A phenylalanine on a β-strand, the only one in the site, marked this binding surface on a bacterial SpoVG family protein. The site also held a tyrosine, a lysine-rich loop and a polar stretch of strand. The starting design was a helical minibinder of 76 residues.

Target sequence: MDTVSEIQIIPVKPKDGLIAFASFVINGKVYVGNVAVYTRPADHSIRLVYPQKTLPNGKSIHCVHPITRELGEAIEQAVFQRYKQVIPDELS

Starting design: GAENEKVLADGFDSLAESENPAAFQNFVDSQAAIQGGSAEDMYRFIARKKLKSARRIVRKHFPEYAKILDEEEAAQ

Folding the sequences together gives this model.
């Protein structure tokens, strides 16, 4: 079973949906940082944007991202739970 | 692409508006490493995109880099 741990949240003033940056450790061994945390406009969920590098041709590639739905959802849930603990709830 | 530039622009201004200079500096350094450039390249991005809050925090908290903002603004 995959684990998501050492979750750090850097909250920001909301800007066009952006509410925080996150970092975490997968399976106690792989650090993932600079993950942008966006709120979705119509619900009480978050969307994670994993770090990207812009290539010389203008296209971007992800530097790291989950390749299974199960891990991706586990990360989202863990990050959102940590976010709610760090940021005072504004009537959620 | 366009999504990555939006995330960067949102990130710089949001961190600047949060008045967290340490987090701002860490973001500059982290993004420089990710993009394969330097901290100076990130400051030039801030100037080229005319990021208001980010430029203010650079002049207030990182004045040693204000010259980079001046150079890019003069080139406009």
């Amino acid at each position: 079973m995959d684990t998501v741990s050492e979750i750090q949240i850097i909250p920001v003033k909301p800007k066009d949906g952006l509410i925080a940056f996150a970092s975490f450790v997968i399976n106690g061994k792989v650090y993932v940082g600079n993950v942008a945390v966006y709120t979705r406009p119509a619900d009480h969920s978050i969307r994670l944007v994993y770090p990207q590098k812009t290539l010389p041709n203008g296209k971007s590639i992800h530097c790291v991202h989950p390749i299974t739905r199960e891990l991706g959802e586990a990360i989202e849930q863990a990050v959102f739970q940590r976010y709610k603990q760090v940021i005072p709830d504004e009537l959620s | 692409g366009a999504e990555n530039e939006k995330v960067l622009a949102d990130g710089f201004d949001s961190l600047a508006e949060s008045e967290n200079p340490a987090a701002f500096q860490n973001f500059v350094d982290s993004q420089a490493a990710i993009q394969g450039g330097s901290a100076e390249d990130m400051y030039r991005f801030i100037a080229r995109k005319k990021l208001k809050s980010a430029r203010r925090i650079v002049r207030k908290h990182f004045p040693e880099y204000a010259k980079i903002l001046d150079e890019e603004e003069a080139a406009q």

All structures and binding outcomes described here were computed by prediction, and none was measured. The binder's first helix ran past the target's Val12 to Leu18 loop, Tyr38 and Gln52, while its second helix met Phe21, Asn34 and the Gln52 to Thr54 strand. Each trial was made on the parent sequence, meaning the best design up to that point. Substituted residues always belong to the binder, and their contact partners to the target.

## Trial 1: N4E

Asn4, in the binder's first helix, lay against the target's Gln52 and hydrogen-bonded to its backbone and to Thr54. Following N4E, the complex was predicted to be far less stable, and the substitution was dropped. No reliable binding arrangement emerged. Glutamate is longer, charged and unable to donate a hydrogen bond, so it probably could not reproduce the amide's fit.

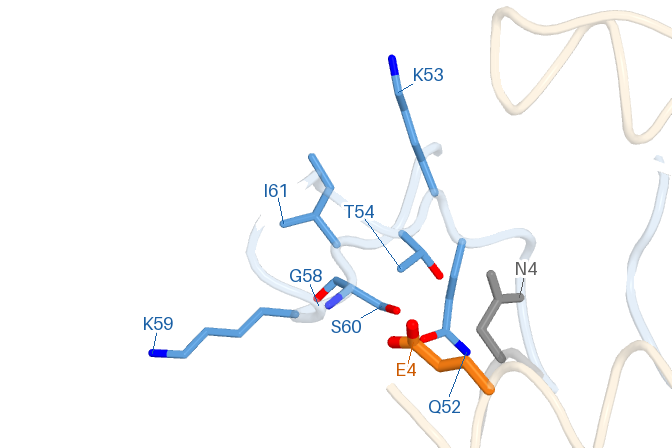
N4E overlaid on the parent's pose near Gln52, Thr54 and Ser60, with the old side chain gray, the new one orange and target residues blue. The close-ups each come from a single predicted structure, whose polar contacts are dashed; the text goes by what most predictions agree on, which may be fewer bonds.

## Trial 2: D13Q, S18H, F27L

Binder Asp13 grazed the target's Lys15, Ser18 hydrogen-bonded to the Lys13 backbone, and Phe27 rested on Phe21. The binder carrying D13Q, S18H and F27L was predicted to fall far short of the parent sequence. It could not be placed with confidence. Losing the aromatic pairing or the small hydroxyl may have contributed.

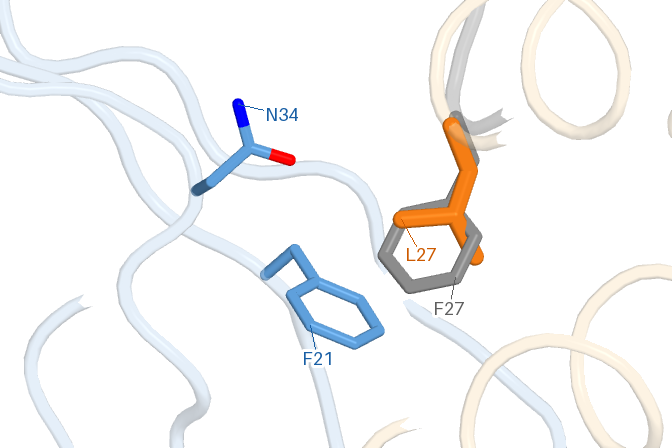
F27L overlaid on the parent's pose beside target Phe21 and Asn34.

## Trial 3: E3K, K6P, G11H, Q35G

Binder Glu3 and Lys6 formed salt bridges with the target's Arg47 and Asp16, respectively. Gly11 brushed Leu18 and Phe21, and Gln35 hydrogen-bonded to the backbone of Gln52 and Thr54. This variant's computed affinity was far lower, and its position was uncertain. A reversed charge, a proline within a helix, added bulk and a lost amide were all plausible causes.

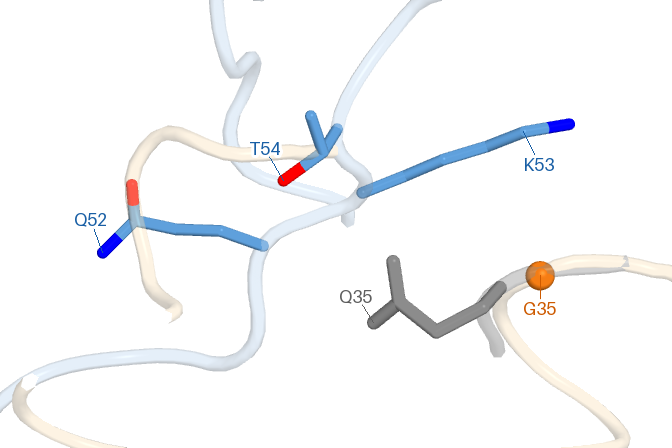
Q35G overlaid on the parent's pose beside target Gln52, Lys53 and Thr54.

## Trial 4: K6Y, D10R, Q31M

Binder Lys6 paired with the target's Asp16, and Gln31 skimmed Asn34. Asp10 touched Lys15 and Leu18 and hydrogen-bonded to Tyr38, despite the like charge of Asp16 nearby. The prediction was a far looser binder, with no dependable pose. Arginine might have suited Asp16, but it also brought a long, positive side chain toward Lys15, while tyrosine gave up the salt bridge.

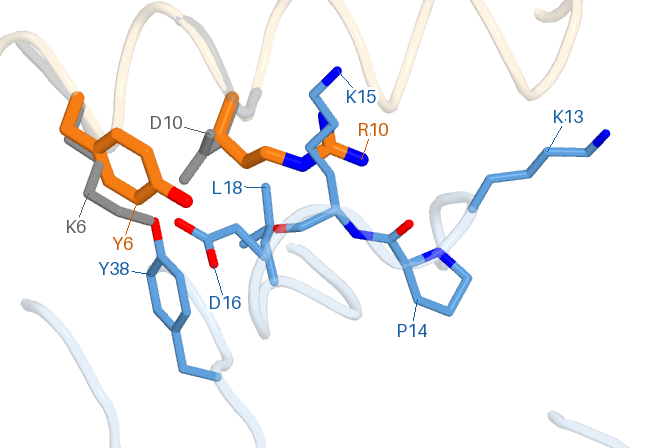
D10R and K6Y overlaid on the parent's pose near target Lys15, Asp16, Leu18 and Tyr38.

## Trial 5: D10E, D13Q, Q31L

Binder Asp10 sat among the target's Lys15, Leu18 and Tyr38, while Asp13 and Gln31 lightly touched Lys15 and Asn34, respectively. With these substitutions made, the binder was expected to bind far worse. Its placement was unresolved. Keeping the charge at position 10 was not enough in this combination, perhaps because length also mattered.

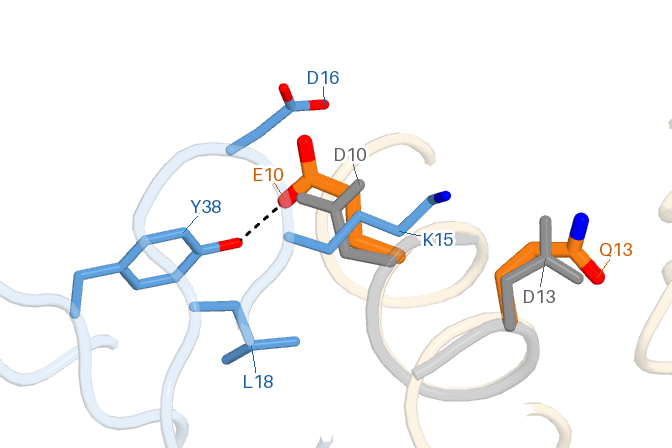
D10E and D13Q near target Lys15, Asp16, Leu18 and Tyr38.

## Trial 6: G1S, N4Q, D10N, I57F

The backbone of binder Gly1 hydrogen-bonded to the target's Gly58 and Ser60. Asn4 bonded to Gln52 and Thr54, Asp10 bonded to Tyr38, and Ile57, in the fourth helix, had no lasting partner. Following these substitutions, the modelled complex was less stable and had no trustworthy geometry. Lengthening the amide at position 4 or neutralizing position 10 could have been responsible.

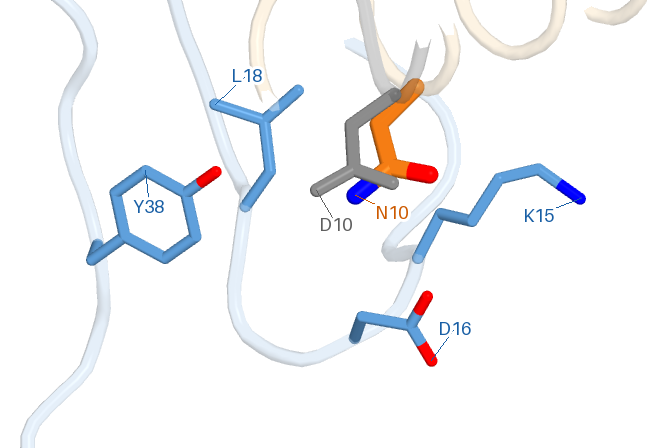
D10N near target Lys15, Asp16, Leu18 and Tyr38.

## Trial 7: N4V, E17G, S30A

Binder Asn4 engaged the target's Gln52 and Thr54, Glu17 leaned on Lys13, and Ser30 grazed Asn34. The binder carrying N4V, E17G and S30A was predicted to underperform the parent sequence by a wide margin. No convincing pose was found. Valine cannot make asparagine's side-chain hydrogen bonds, and glycine removed the side chain facing Lys13, so either may have hurt.

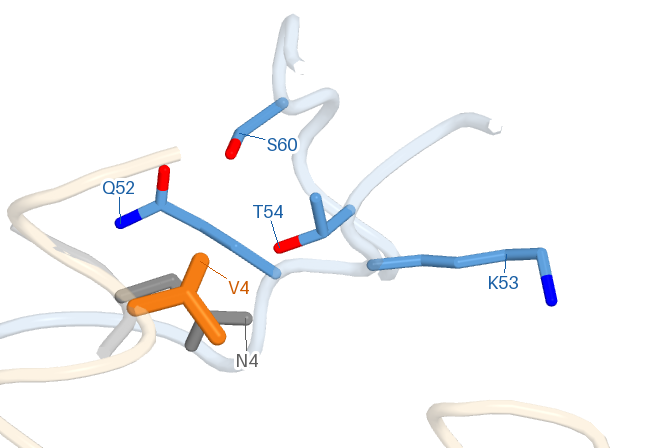
N4V beside target Gln52, Lys53, Thr54 and Ser60.

## Trial 8: G1S, S14G, E17D

Binder Gly1 held the target's Gly58 and Ser60 through its backbone. Ser14 lay on Val12 and hydrogen-bonded to the Lys13 backbone, and Glu17 rested against Lys13. This variant's predicted affinity was far higher, and it became the parent sequence.

Ser1 kept the backbone bonds and added a side-chain hydrogen bond to Ser60. Asp17 still touched Lys13 and gained a salt bridge with Lys15. Gly14 only brushed the loop, and binder Val7 now reached the target's Phe21. Shorter side chains may have let the helix settle against the loop, although no substitution could be credited alone.

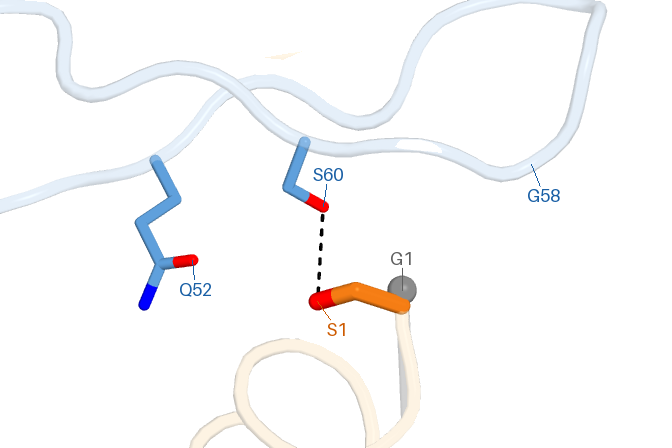
G1S beside target Gln52, Gly58 and Ser60.

## Trial 9: N4D, G14H, L15A, F27H

Binder Asn4 touched the target's Gln52 and bonded to Thr54, Gly14 skimmed Val12 and Lys13, Leu15 covered Val12, and Phe27 met Phe21. The computed result was much looser binding, without a credible pose. Aspartate kept asparagine's shape but lacked its donor group. The other changes plausibly crowded the loop and reduced hydrophobic contact.

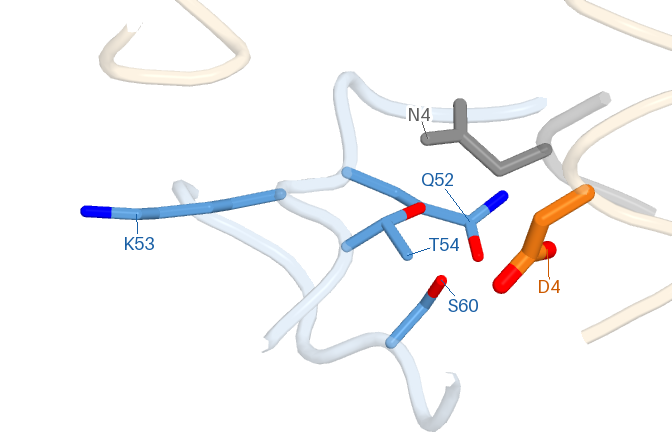
N4D overlaid on the parent's pose near target Gln52, Thr54 and Ser60.

## Trial 10: D10F, D17Y, S30N

Binder Asp10 contacted the target's Leu18 and Tyr38, Asp17 touched Lys13 and paired with Lys15, and Ser30 now hydrogen-bonded to Asn34. With these substitutions, the binder was expected to bind far worse, and its orientation was unclear. Exchanging small acids for aromatic rings probably suited the lysine-rich loop poorly.

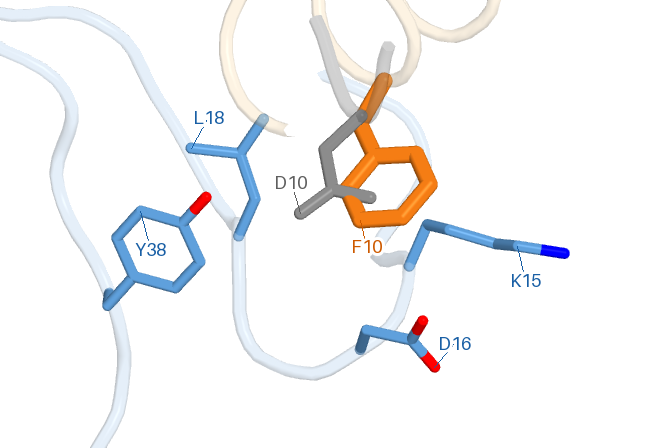
D10F near target Lys15, Asp16, Leu18 and Tyr38.

## Trial 11: I57F

Ile57, in the binder's fourth helix, made no consistent contact with the target. Following I57F, the complex was predicted to be more stable, and the substitution was carried forward. Phe57 had no steady partner either, so the contacts did not explain the gain. Altered packing within the binder was one possibility.

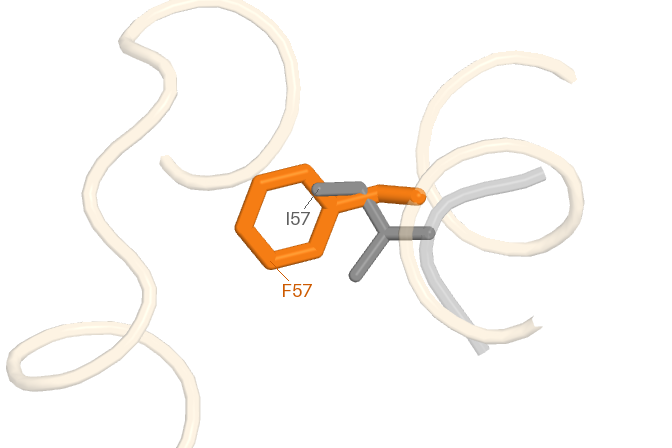
I57F, with no target residue close enough to be drawn.

## Trial 12: N4T, L15Q, A23G

Binder Asn4 bonded to the target's Gln52 and Thr54, Leu15 lay on Val12, and Ala23 grazed Ile10. The binder carrying N4T, L15Q and A23G fell far below the parent sequence in predicted binding. It had no well-defined placement. Threonine may have been too short to replace the amide, and glutamine offered Val12 a more polar partner.

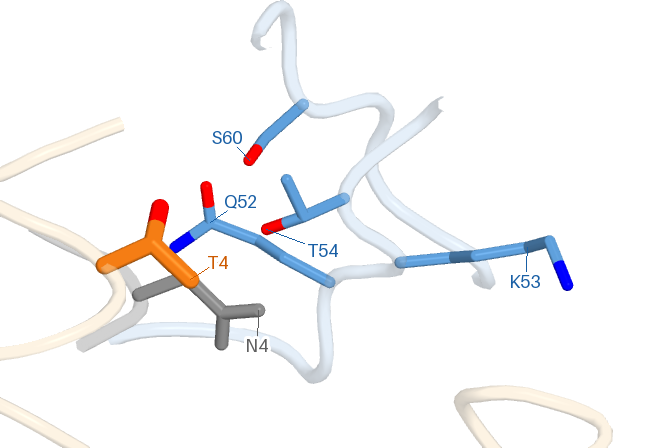
N4T overlaid on the parent's pose near target Gln52, Thr54 and Ser60.

## Trial 13: K6V, L15M, F27W

Binder Lys6 held the target's Asp16 through packing, a salt bridge and a hydrogen bond to its backbone. Leu15 met Val12, and Phe27 met Phe21. This variant's modelled affinity was far lower.

Val6 only brushed Tyr38, Met15 shifted to Phe21, and Trp27 touched both Phe21 and Asn34. The salt bridge to the target's Lys15 passed from binder Asp17 to Asp13, and Glu3 lost contact with Val49 and Gln52. Extra packing around Phe21 apparently did not make up for releasing Asp16 and Val12.

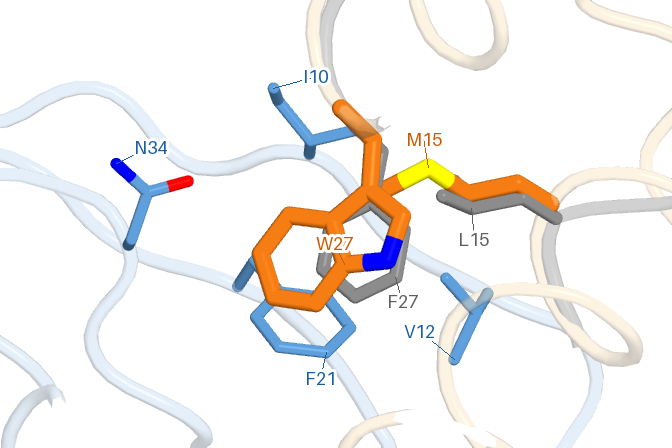
L15M and F27W near target Ile10, Val12, Phe21 and Asn34.

## Trial 14: N4L, I34M, Q35N

Binder Asn4 bonded to the target's Gln52 and Thr54, Ile34 rested on Asn34, and Gln35 hydrogen-bonded along the Gln52 to Thr54 stretch. The prediction was a far looser complex.

Met34 reached further, adding Pro51, Cys63 and a backbone bond to Lys53. However, Leu4 merely leaned on Gln52, and Asn35 kept only the bond to Thr54. Binder Ser1 lost its bonds to Thr54 and Gly58, and Ser30 released Asn34. The lost hydrogen bonds probably outweighed the added packing.

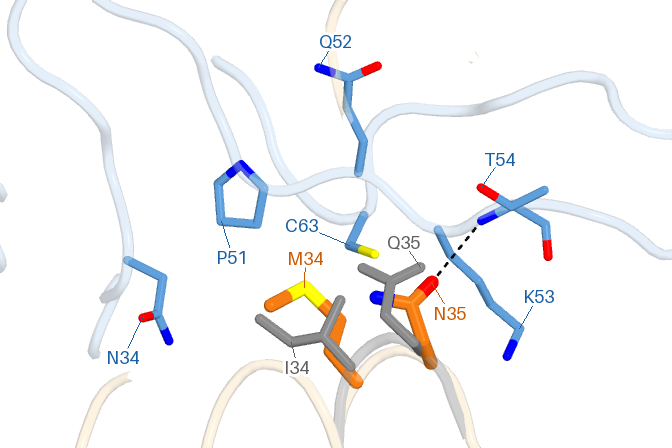
I34M and Q35N near target Asn34, Pro51, Gln52, Thr54 and Cys63.

## Trial 15: E40D

Glu40, in the binder's third helix, had no lasting target partner. With E40D made, the binder was expected to bind about equally well, and the parent sequence was retained. Asp40 also stayed off the interface. The salt bridge from binder Asp17 to Lys15 disappeared, suggesting that it was not essential on its own.

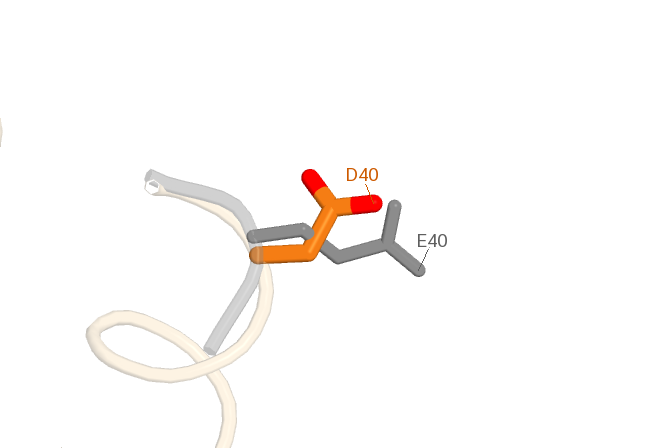
E40D, with no target residue near enough to show.

## Trial 16: Q25L

Gln25, in the binder's second helix, did not steadily touch the target. Following Q25L, the modelled complex was about as stable, and the substitution was not kept. Leucine found no target surface to cover, which likely explained the indifference.

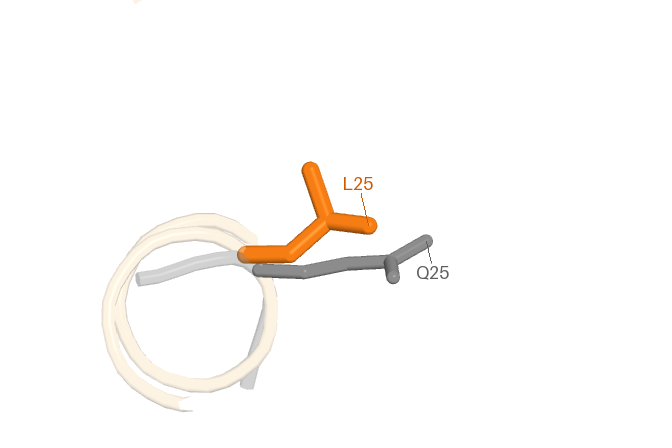
Q25L, with no target residue within drawing range.

## Trial 17: A2K

Ala2, in the binder's N-terminal loop, had no persistent target contact. The binder carrying A2K roughly matched the parent sequence in predicted binding and was set aside. Lys2 found no partner, so its charge probably mattered little.

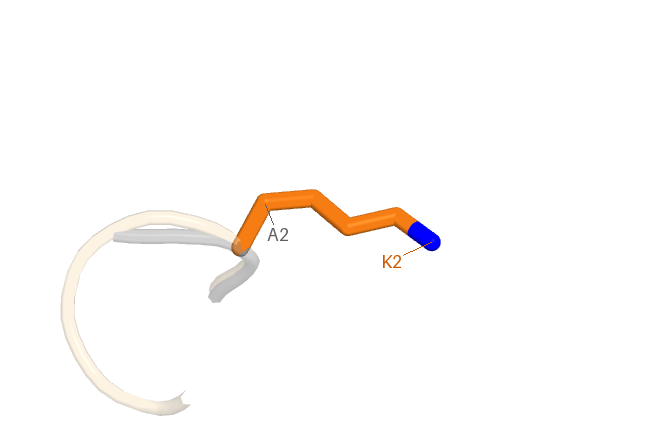
A2K, with no target residue close enough to appear.

## Trial 18: L8I, A9S, P21A, D29N

Leu8 and Ala9 in the binder's first helix, and Pro21 and Asp29 in its second, all lacked steady target contacts. This variant's computed affinity was higher, and it became the parent sequence.

None of the new residues engaged the target consistently. Binder Gly14 gained a backbone-to-backbone hydrogen bond with Lys13, while Glu3 lost Val49 and Gln52, and Lys6 lost its bond to the Asp16 backbone. A small shift in the helices may have helped, but these mixed changes did not establish a cause.

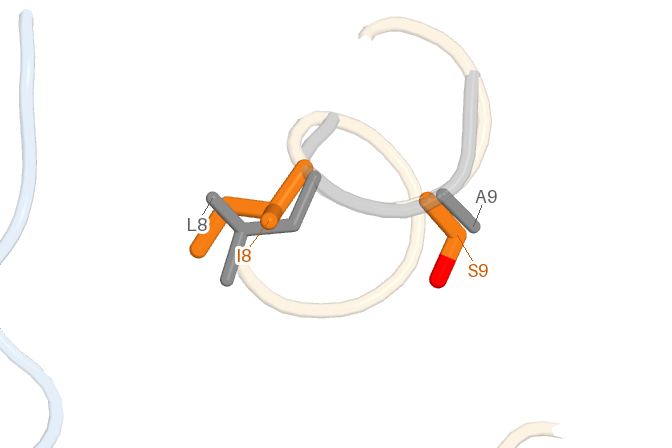
L8I and A9S, with no target residue near enough to be drawn.

## Trial 19: D13Q, G14Q, G36Y

Binder Asp13 lay against the target's Lys15, Gly14 bonded to the Lys13 backbone, and Gly36, in a loop, grazed Lys53. The predicted outcome was far looser binding.

Gln14 touched Val12, Lys15 and Leu18 and hydrogen-bonded to the loop's backbone, while Gln13 and Tyr36 had no steady partners. Binder Lys6 lost Asp16, and Asp10 lost Lys15. The larger residue at position 14 may have made its contacts at the expense of neighbouring charge interactions.

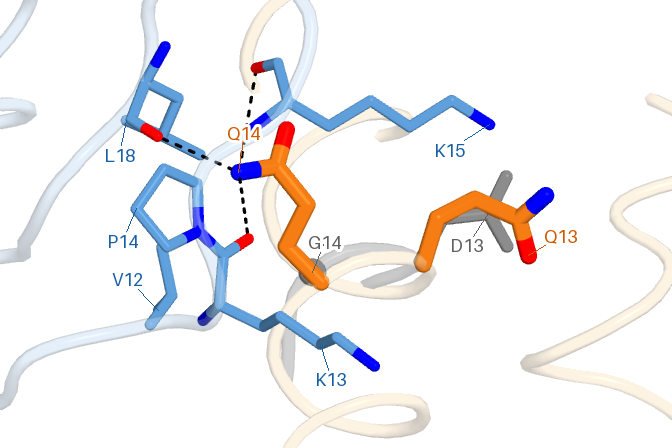
G14Q and D13Q near target Val12, Lys13, Lys15 and Leu18.

## What the predictions favored

The best design came from trial 18 and carried G1S, L8I, A9S, S14G, E17D, P21A, D29N and I57F. It was predicted to bind far better than the starting design, with a confidently modelled interface.

Final design: SAENEKVISDGFDGLADSENAAAFQNFVNSQAAIQGGSAEDMYRFIARKKLKSARRFVRKHFPEYAKILDEEEAAQ

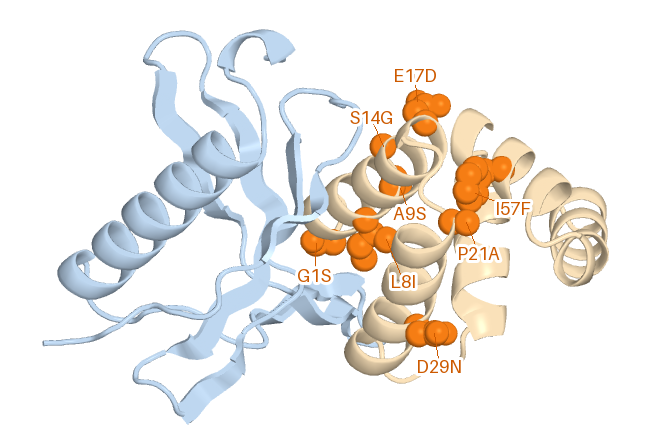
The whole final complex, with the target pale blue, the binder pale orange and the side chains that differ from the start as orange spheres.

Along the target's Gln52 to Ser60 stretch, the predictions favored hydrogen-bonding partners: binder Ser1, Asn4 and Gln35. Every variant that replaced Asn4 fared worse, although only N4E was tested alone. At the lysine-rich loop, they favored Lys6 opposite the target's Asp16, short acids at positions 10, 13 and 17 near Lys15, and Gly14 and Ser18 against the Lys13 backbone.

Hydrophobic contact came from binder Val7 on the target's Tyr38, Leu15 on Val12, Phe27 on Phe21, and Ile34 on Asn34 and Lys53. Binder Ser30 and Gln31 supplied hydrogen bonds to Asn34. Most of these preferences were inferred from grouped substitutions or the final structure.

The predictions disfavored bulky residues at positions 10, 14 and 17, removal of Lys6, and trading hydrogen bonds for extra packing. They favored keeping this close polar fit intact, with further gains coming from some positions outside the interface, as with Phe57.